# Reading a Mostly Greasy Binding Site, One Mutation at a Time

One tryptophan stands out in this binding site, the only one there. It sits on a strand among phenylalanine, isoleucine and methionine side chains, with charged residues scattered around them. A binder has to satisfy both the grease and the charge.

The target is a glyoxalase/fosfomycin resistance/dioxygenase domain-containing protein from Rhodococcus; the sequence shown may be one domain of it. The binder is an 88-residue miniprotein. Every structure and every binding outcome below comes from a model; none was measured at the bench.

Target sequence: MGRRVPSIMMFVKQPWDVANWYSQWLNLGAIEQIPGGDSVLLSDGSFEAVFHAADAAKNPWGRSTVIYWASENISADIETLHRAGATLHRGPLTIAPRRTICQMLDPWGNAFGLEGPAEQQPPNKP

Starting design: GFAVIILDENDNVVFRLDDEGFQIYGTVHLRLEVEDDDGRVVDSVSAEVSSPEELEELIDELMDENGADTVVVFLDDPDGTPLFIVRR

Predicted complex (target, then binder):
């Protein structure tokens, strides 16, 4: 076998609280606290993201990549996540025919994204 | 599901990592750090990669050359944005 599937890294101030918020409000994999206290694993099958405690000396907050989470209806999810305490940061933006992304800030100020089908213009949209 | 997505200045996807692996649609500039078993950086290279095969070959070569099993990959940008880690 070749190598394992790559793991995405996120550095946040409160890994357990942040990962649980994502687990509650986003399209979810399993969530597991890693022994040692500072990291939380979020997995979707064998594909993993690890939320690590940020540290000003080694892994400062604010330098992580944006993880994009699958959304079947970005407009609806933006509205729902806004009520859950997130705010729209960038986009929505069309990146290919019929694909849309956006970036939001979670309640702790971490950037995350949504990715889904491009919104078709509904015939009865006000 | 979830993914890492990198855009160019025209909002075109140049790099995607998801549960299906890497997808690369142009050239992405990366910095790769090889770590020993203690987590110490023992090699660091900057590279332009234009395909998933090129990226995977580079990672394998770096691991083999250094006798190491861990590569941490960053965007090659001033902030050193971390992207993902590979272990074998």
């Amino acid at each position: 076998m070749g190598r394992r599937v790559p793991s995405i890294m996120m550095f946040v101030k409160q890994p357990w609280d942040v990962a649980n918020w994502y687990s509650q409000w986003l399209n979810l994999g399993a969530i597991e606290q890693i022994p040692g206290g500072d990291s939380v694993l979020l997995s979707d099958g064998s594909f993993e993201a690890v939320f690590h405690a940020a540290d000003a000396a080694k892994n400062p907050w604010g330098r992580s990549t944006v993880i994009y989470w699958a959304s079947e209806n970005i407009s609806a999810d933006i509205e729902t996540l806004h009520r859950a305490g997130a705010t729209l940061h960038r986009g929505p933006l069309t990146i290919a025919p019929r694909r849309t992304i956006c970036q939001m800030l979670d309640p702790w100020g971490n950037a995350f994204g949504l990715e889904g089908p491009a919104e078709q213009q509904p015939p009865n949209k006000p | 599901g979830f993914a890492v997505i990198i855009l160019d200045e025209n909002d075109n996807v140049v790099f995607r990592l998801d549960d299906e692996g890497f997808q690369i649609y142009g050239t992405v500039h990366l910095r790769l750090e090889v770590e020993d078993d203690d987590g110490r950086v023992v090699d660091s290279v900057s590279a332009e990669v234009s395909s998933p095969e090129e990226l995977e070959e580079l990672i394998d070569e770096l691991m083999d050359e250094n006798g190491a099993d861990t590569v941490v990959v960053f965007l090659d940008d001033p902030d050193g944005t971390p992207l993902f880690i590979v272990r074998r």

In the starting pose, the binder's first strand runs along the target. Its Phe2 reaches Ile8, Asp44, Phe47, Glu48, Ala49, Ile67 and Trp69, while its Arg16 forms a salt bridge with target Glu115. The last strand and the loop before it cover target residues including Met9, Phe11 and Pro6. Each design below is compared with the current lead, which at first is this starting design.

## p.Phe2Leu, p.Leu7Ala and p.Val86Leu

Problem: Phe2 fills the greasy patch around target Trp69. Leu7 only grazes Leu93 and Ile101, and Val86 touches Arg3 and Pro6. Does this trio sacrifice predicted binding strength?

Solution: Yes, a large share of it, by the model's estimate. The starting design stays the lead. The model finds no pose it trusts, so there are no contacts to explain the loss. Leucine does lack the aromatic ring of phenylalanine, but three mutations changed together.

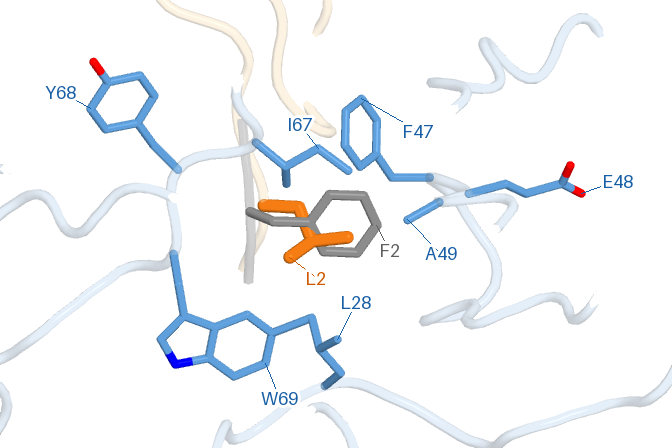
Close-up of p.Phe2Leu, old side chain gray and new one orange, with target residues including Phe47, Ile67 and Trp69 in blue. The close-ups each come from a single predicted structure, whose polar contacts are dashed; the description keeps to bonds found in a majority of the models.

## p.Ala3Thr, p.Asp11Asn and p.Arg16Gln

Problem: Ala3 pairs backbone to backbone with target Tyr68, Asp11 lies against Leu93, and Arg16 holds its salt bridge with Glu115. Would you keep this variant or drop it?

Solution: Drop it; predicted binding suffers badly. The lead is unchanged. Thr3 loses the backbone pairing, Asn11 moves over to Ile95 and Ile101, and Gln16 has no steady partner. Glutamine carries no charge, so it cannot replace the salt bridge, which probably contributes to the loss.

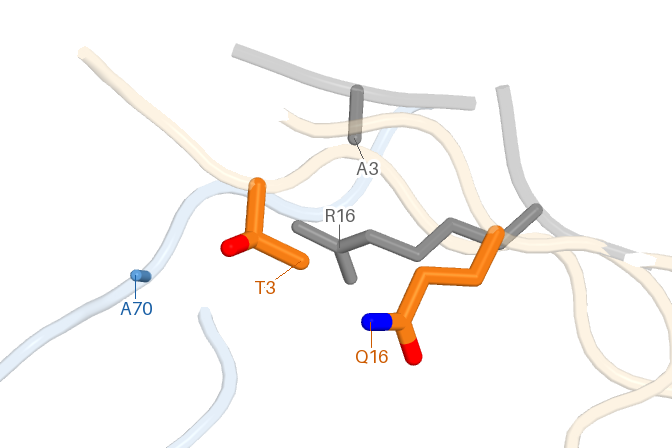
Close-up of p.Ala3Thr and p.Arg16Gln near target Ala70, with the old binder laid onto the new pose.

## p.Val4Pro and p.Asp79Glu

Problem: Val4, on the first strand, rests against target Ile8. Asp79, in a loop, comes only just within reach of Arg63. Is this variant predicted to bind the target more weakly than the current lead, or more strongly?

Solution: Much more weakly, the model predicts. The lead stays put. Again there is no reliable pose. Proline has no backbone N-H to give and often disrupts strands, so it is the likelier culprit, though this pair alone cannot prove it.

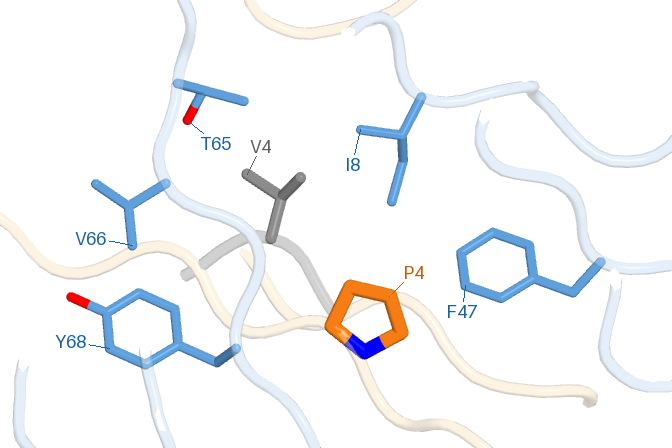
Close-up of p.Val4Pro, the variant laid onto the earlier design's pose, with target residues including Ile8, Phe47 and Thr65.

## p.Thr81Asn, p.Pro82Ala and p.Ile85Met

Problem: Thr81 touches target Thr65, and Pro82 touches Phe11 and Ser64. Ile85 pairs with Ser7 through its backbone and covers Met9. Does the change sacrifice predicted binding strength?

Solution: No, predicted strength improves. All three mutations carry forward in a new lead. Asn81 now touches Phe11, Asn59, Arg63 and Ser64, and its side chain hydrogen-bonds to Ser64 and to the backbone of Pro60. Ala82 gains a backbone hydrogen bond to Asn59, and Met85 keeps its pairing with Ser7. Asparagine's polar side chain plausibly suits this polar loop, but the three mutations are not separated.

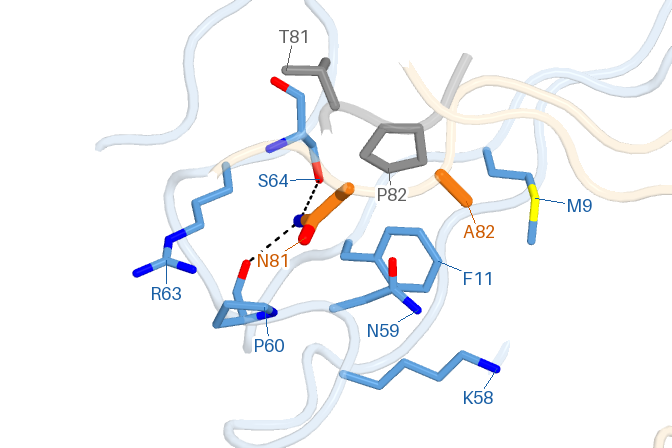
Close-up of p.Thr81Asn and p.Pro82Ala, with target residues including Phe11, Asn59, Pro60, Arg63 and Ser64.

## p.Phe22Leu and p.Phe84Trp

Problem: Phe22 and Phe84 sit on different strands of the binder, yet both rest against target Pro6. Would you keep this variant or drop it?

Solution: Drop it; the model expects much poorer binding. The lead holds. Leu22 lets go of Pro6, while Trp84 still touches it. Gly1 also loses its backbone hydrogen bond to Asp44. Tryptophan's extra bulk may be hard to fit here, but the smaller Leu22 could be equally to blame.

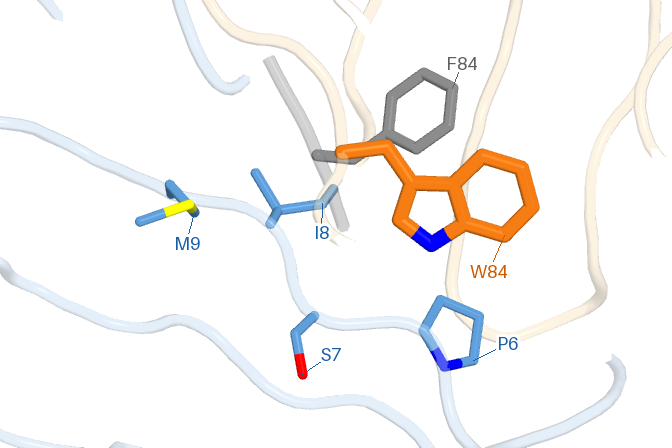
Close-up of p.Phe84Trp, with target residues Pro6, Ser7, Ile8 and Met9.

## p.Asp79Asn, p.Ala82Val and p.Phe84Tyr

Problem: Asp79 still only skims target Arg63. Ala82 touches Met9 and Phe11 and hydrogen-bonds to Asn59 through its backbone, while Phe84 covers Pro6. Does the model expect this variant to be a weaker binder than the current lead, or a stronger one?

Solution: A far weaker one is predicted, so the lead remains. Val82 gives up all its former contacts and just brushes Thr65. Tyr84 shifts from Pro6 to Ile8, and Asn79 changes little. Valine's larger side chain may crowd the loop, and tyrosine adds a polar group beside greasy neighbors; the design cannot say which matters more.

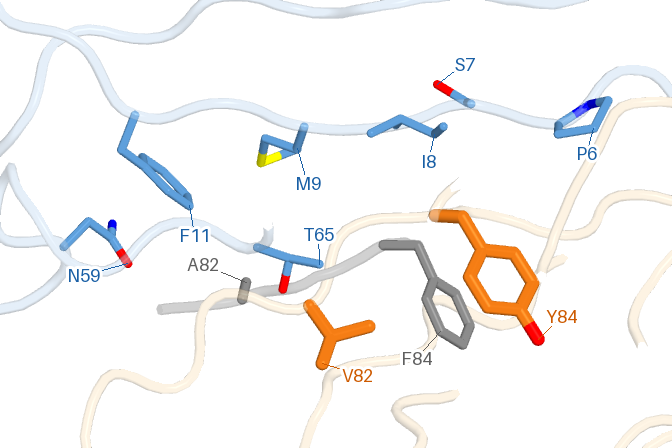
Close-up of p.Phe84Tyr and p.Ala82Val, with target residues including Pro6, Ile8, Met9, Phe11 and Asn59.

## p.Ala3Ser, p.Leu7Val and p.Asn81Thr

Problem: Ala3 pairs with target Tyr68 through its backbone, Leu7 lightly touches Leu93, Ile95 and Ile101, and Asn81 makes its network of loop contacts. Does swapping all three sacrifice predicted binding strength?

Solution: Yes, predicted strength is sacrificed, though less drastically than in the worst designs. The lead stands. Ser3 keeps its pairing, and Val7 loses its light contacts. Thr81 touches the same four residues as Asn81 but makes none of its hydrogen bonds, a plausible reason for the drop.

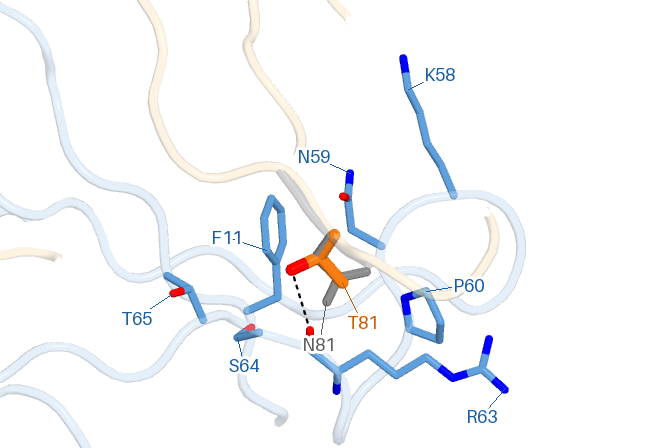
Close-up of p.Asn81Thr, with target residues including Phe11, Asn59, Pro60, Arg63 and Ser64.

## p.Phe2Val, p.Leu7Met and p.Arg16His

Problem: Phe2 occupies the patch around target Trp69, Leu7 skims the residues near Ile101, and Arg16 is bridged to Glu115. Would you keep this variant or drop it?

Solution: Drop it; predicted binding suffers heavily. The lead is unchanged. Val2 no longer reaches Asp44, Glu48 or Ala49. Met7 makes firmer contact with Ile101, and His16 holds Glu115 by a hydrogen bond rather than a salt bridge. Valine is much smaller than phenylalanine and probably fills the patch less well.

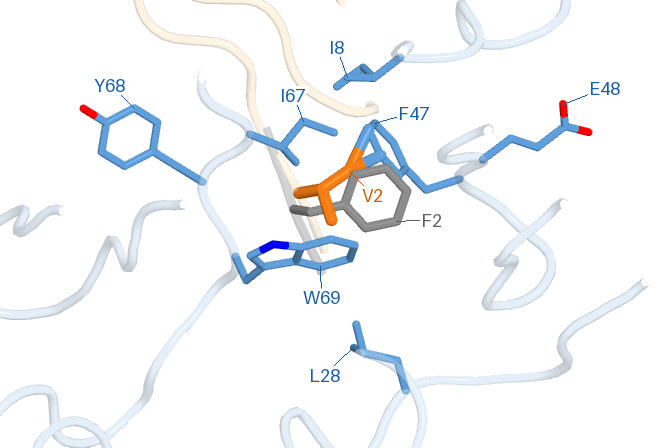
Close-up of p.Phe2Val, with target residues including Ile8, Phe47, Ile67 and Trp69.

## p.Phe2Trp, p.Arg16Leu and p.Glu33Gly

Problem: Here the ring at position 2 gets larger. Arg16 and Glu33 each hold a salt bridge, to target Glu115 and Lys58. Is this variant predicted to bind more weakly than the current lead, or more strongly?

Solution: Much more weakly, by the model's reckoning; the lead stays. The whole pose shifts. Trp2 keeps only Ile8, Phe47 and Trp69, and both salt bridges vanish. Neither leucine nor glycine has a charged side chain, so that loss is expected, whatever tryptophan adds to the damage.

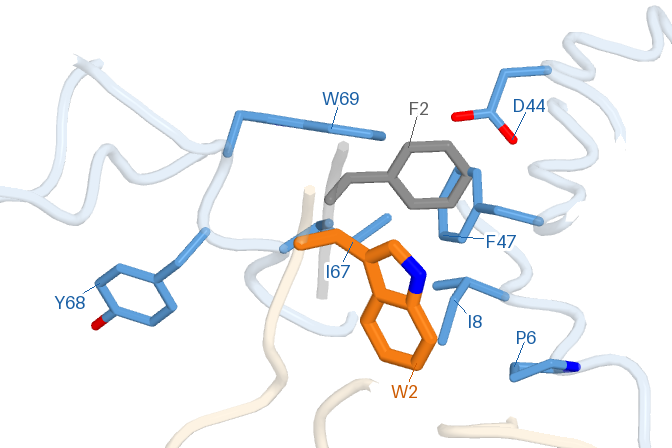
Close-up of p.Phe2Trp, with target residues including Ile8, Asp44, Phe47 and Trp69.

## p.Gly1Ser, p.Ala3Ser and p.Asn81Thr

Problem: The backbone of Gly1 hydrogen-bonds to target Asp44 and pairs with Ala70. Ala3 pairs with Tyr68, and Asn81 anchors the loop. Does this set sacrifice predicted binding strength?

Solution: Yes, the model predicts a clear loss, and the lead holds. Ser1 keeps Ala70 but loses Asp44, while Ser3 keeps its pairing. Thr81 now touches only Ser64 and Thr65. Nearby backbones gain hydrogen bonds to Arg63 and Thr65, which apparently don't make up for the losses. Threonine may again be a poor stand-in for asparagine.

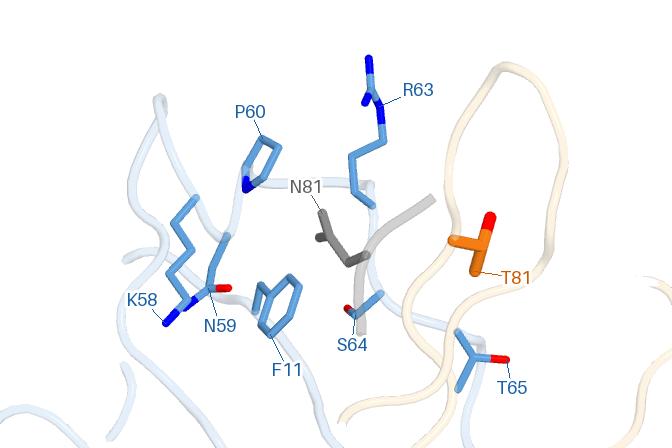
Close-up of p.Asn81Thr in this design, with target residues including Asn59, Pro60, Arg63, Ser64 and Thr65.

## p.Phe2Lys, p.Asp11Asn and p.Phe84Trp

Problem: Phe2 lies in a greasy patch that also contains target Asp44 and Glu48. Asp11 touches Leu93, and Phe84 covers Pro6. Would you keep this variant or drop it?

Solution: Drop it; binding is predicted to be far poorer. The lead remains. Lys2 does gain a salt bridge with Asp44, but otherwise touches only Phe47 and Trp69. Asn11 keeps Leu93, and Trp84 reaches both Pro6 and Ile8. One new charge pair probably doesn't repay the lost greasy contact.

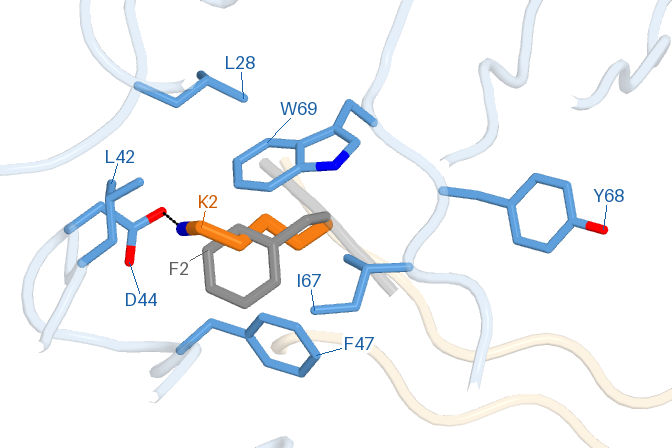
Close-up of p.Phe2Lys, with target residues including Asp44, Phe47, Ile67 and Trp69.

## p.Val4Gln and p.Asp79Glu

Problem: Val4 rests against target Ile8, with Thr65 nearby. Asp79 stays at the edge of Arg63's reach. Does the model expect this variant to be a weaker binder than the current lead, or a stronger one?

Solution: A stronger one is predicted. Both mutations carry forward, joining Asn81, Ala82 and Met85 in the new lead. Gln4 still covers Ile8 and adds a side-chain hydrogen bond to Thr65, a likely source of the gain. Glu79 makes no firmer contact than before. The salt bridge from Glu33 to Lys58 disappears, so it is apparently not essential.

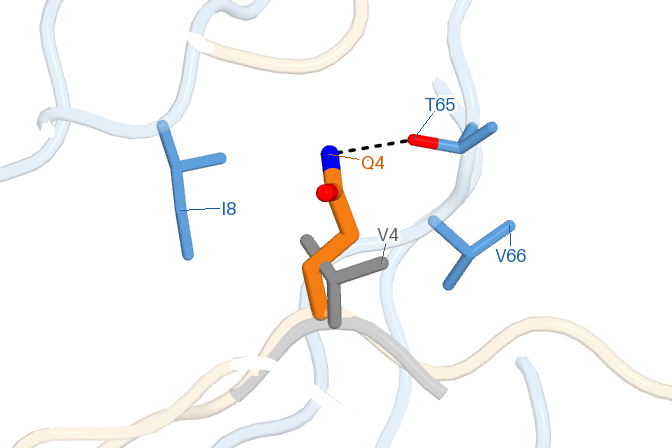
Close-up of p.Val4Gln, with target residues Ile8, Thr65 and Val66.

## p.Arg16Lys and p.Leu83Glu

Problem: Arg16 is bridged to target Glu115. Leu83 pairs with Met9 through its backbone and touches Thr65. Does this pair sacrifice predicted binding strength?

Solution: Yes, some predicted strength is sacrificed, and the lead stays. Glu83 keeps both contacts and adds a hydrogen bond to Thr65, but Lys16 only skims Glu115. Lysine keeps the positive charge, so charge alone may not be enough at position 16.

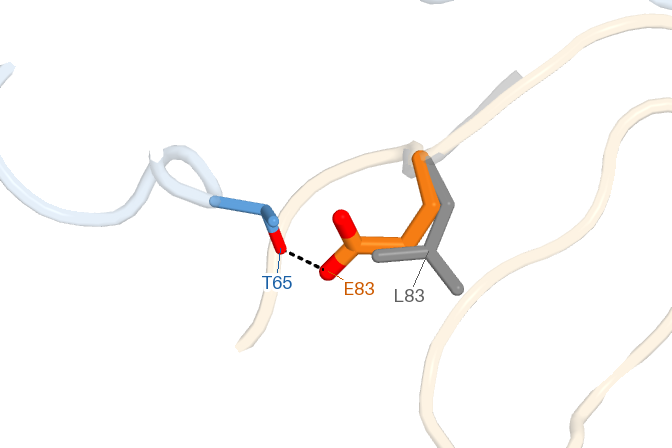
Close-up of p.Leu83Glu beside target Thr65.

## p.Phe2Leu, p.Asp18Leu and p.Asp19Glu

Problem: In the current lead, Phe2 also reaches target Leu42. Asp18 grazes Phe47, and Asp19 touches it more firmly. Would you keep this variant or drop it?

Solution: Drop it; predicted binding falls sharply. The lead is unchanged. Leu2 loses Ile8, Leu42, Asp44 and Ile67. Leu18 is no better placed than Asp18, and Glu19 trades Phe47 for Ser46. The smaller, ringless side chain at position 2 is a reasonable suspect, not a proven one.

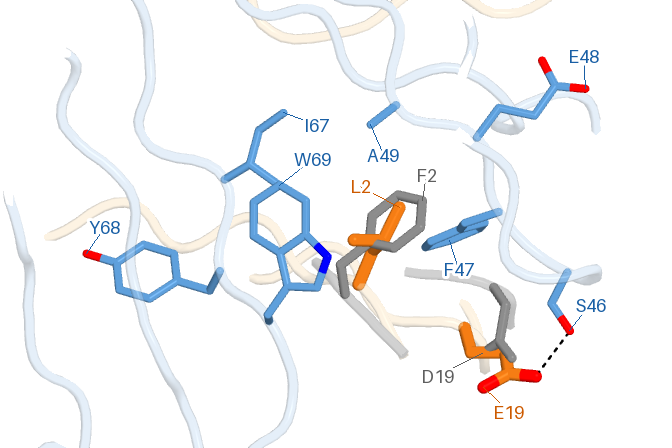
Close-up of p.Phe2Leu and p.Asp19Glu, with target residues including Ser46, Phe47, Ile67 and Trp69.

## p.Phe2Trp, p.Leu7Phe and p.Asp18Phe

Problem: Three aromatic side chains arrive together. Phe2 fills its patch, Leu7 touches target Ile101, and Asp18 grazes Phe47. Is this variant predicted to bind more weakly than the current lead, or more strongly?

Solution: Considerably more weakly, the model predicts, so the lead holds. Trp2 again touches only Ile8, Phe47 and Trp69. Phe7 gains Tyr68, but Phe18 finds no steady partner. Tryptophan may simply be too large for a patch that accepts phenylalanine.

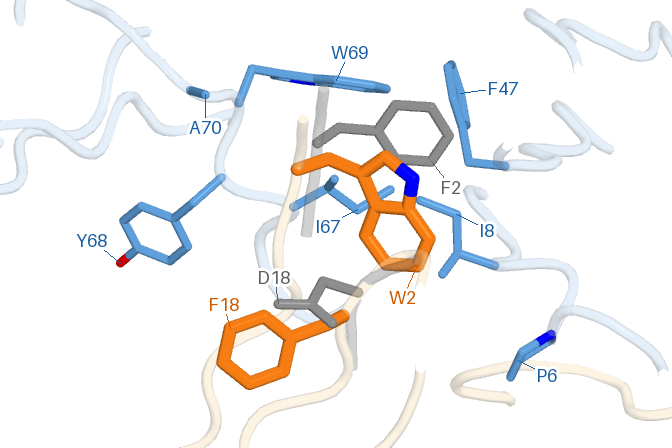
Close-up of p.Phe2Trp and p.Asp18Phe, with target residues including Ile8, Phe47, Tyr68 and Trp69.

## p.Val13Ala, p.Phe84Met and p.Val86Glu

Problem: Val13 covers target Ile95, while Phe84 and Val86 both lie against Pro6. Does this variant sacrifice predicted binding strength?

Solution: Yes, a great deal of it, according to the model. The lead stands. No dependable pose emerges, so the contacts explain nothing. Placing a charged glutamate among greasy neighbors is one plausible problem.

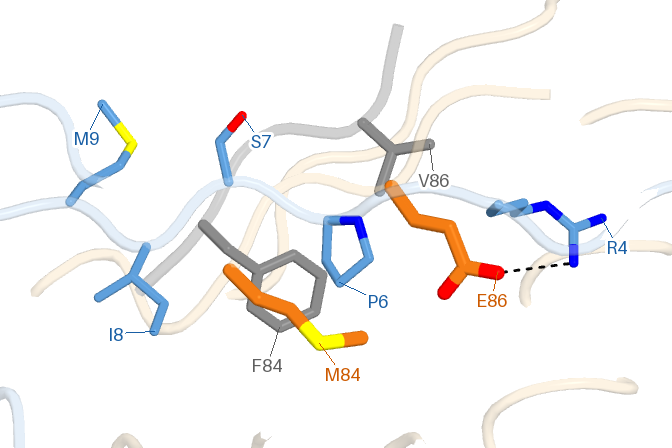
Close-up of p.Phe84Met and p.Val86Glu, with target residues including Arg4, Pro6, Ile8 and Met9.

## p.Ala3Phe and p.Leu7Ile

Problem: Ala3 touches the target mainly through its backbone pairing with Tyr68. Leu7 rests on Ile101. Would you keep this variant or drop it?

Solution: Drop it; much poorer binding is predicted. The lead remains. Phe3 keeps the pairing and adds side-chain contacts with Tyr68, Trp69, Ala70 and Glu115, while Ile7 holds its contact. Yet Phe2 loses Ile8, and backbone hydrogen bonds to Asp44 and Asn59 disappear. The bulk at position 3 may disturb its neighbors.

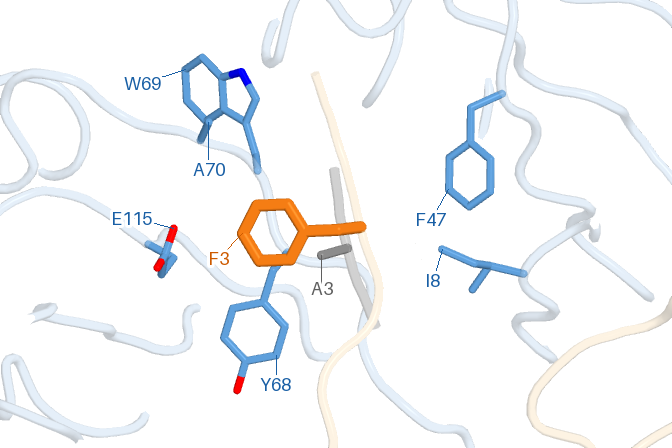
Close-up of p.Ala3Phe, with target residues including Tyr68, Trp69, Ala70 and Glu115.

## p.Ala3Arg, p.Leu17Phe and p.Phe74Lys

Problem: Ala3 pairs with target Tyr68, Leu17 covers Pro6, Ile8 and Phe47, and Phe74 only skims Asn59. Does the model expect this variant to be a weaker binder than the current lead, or a stronger one?

Solution: A far weaker one is predicted; the lead stays. Arg3 gains a salt bridge with Glu115 and several new contacts, Phe17 loses Ile8, and Lys74 has no steady contact. Phe22 and Asp19 also lose their hold. As with Phe3, a large side chain at position 3 may cost more than its contacts return.

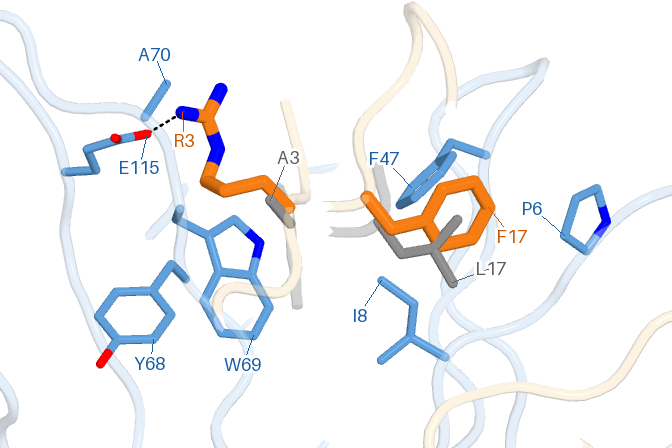
Close-up of p.Ala3Arg and p.Leu17Phe, with target residues including Pro6, Phe47, Tyr68 and Glu115.

## p.Phe2Gln and p.Arg88Gln

Problem: Phe2 holds its broad greasy patch, and Arg88, at the very end of the chain, grazes target Arg4. Does this pair sacrifice predicted binding strength?

Solution: Yes, predicted strength drops steeply, and the lead is unchanged. Gln2 keeps Phe47, picks up Leu28 and loses the rest of the patch. Gln88 changes little. A polar, ringless side chain is probably a poor match for this surface.

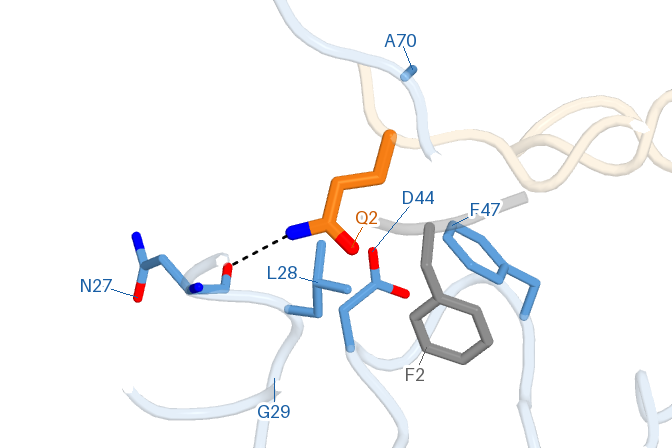
Close-up of p.Phe2Gln, the old binder laid onto the new pose, with target residues including Leu28, Asp44, Phe47 and Ala70.

## The final design

The best design overall is the lead set by p.Val4Gln and p.Asp79Glu, which also carries p.Thr81Asn, p.Pro82Ala and p.Ile85Met. It is predicted to bind far better than the starting design.

Final design: GFAQIILDENDNVVFRLDDEGFQIYGTVHLRLEVEDDDGRVVDSVSAEVSSPEELEELIDELMDENGADTVVVFLDDPEGNALFMVRR

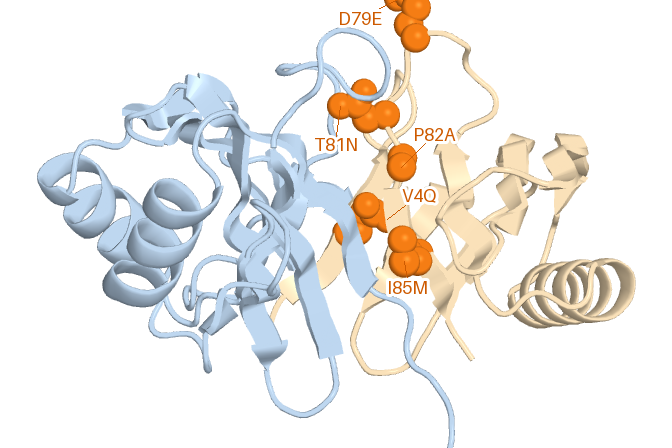
The whole final complex, target pale blue and binder pale orange, with the side chains that differ from the start as orange spheres.

## What this target wants from a binder

The predictions favor phenylalanine at binder position 2, against the target patch around Phe47, Ile67 and Trp69. Leucine, valine, tryptophan, lysine and glutamine all fared much worse there, though always alongside other mutations. Position 3 seems best kept small: its backbone does the pairing, and phenylalanine and arginine both came with large predicted losses despite new contacts. Even serine and threonine appeared only in designs that fell short of the lead.

At position 4, glutamine is favored for covering Ile8 while reaching Thr65; proline is best avoided. Position 16 appears to want arginine facing Glu115, since glutamine, histidine, leucine and lysine all came with predicted losses. Asparagine at position 81 seems to suit the polar loop around Asn59 to Ser64, and threonine looks like a poorer substitute. Next to it, alanine seems a safer choice than valine.

Near Pro6, the predictions favor keeping phenylalanine at position 84 over tryptophan, tyrosine or methionine. None of those swaps was tested alone, so that advice, like most of the rest, remains a reasonable suspicion. The broader lesson is to match grease with grease and charge with charge, and not to assume that an added contact means a better binder.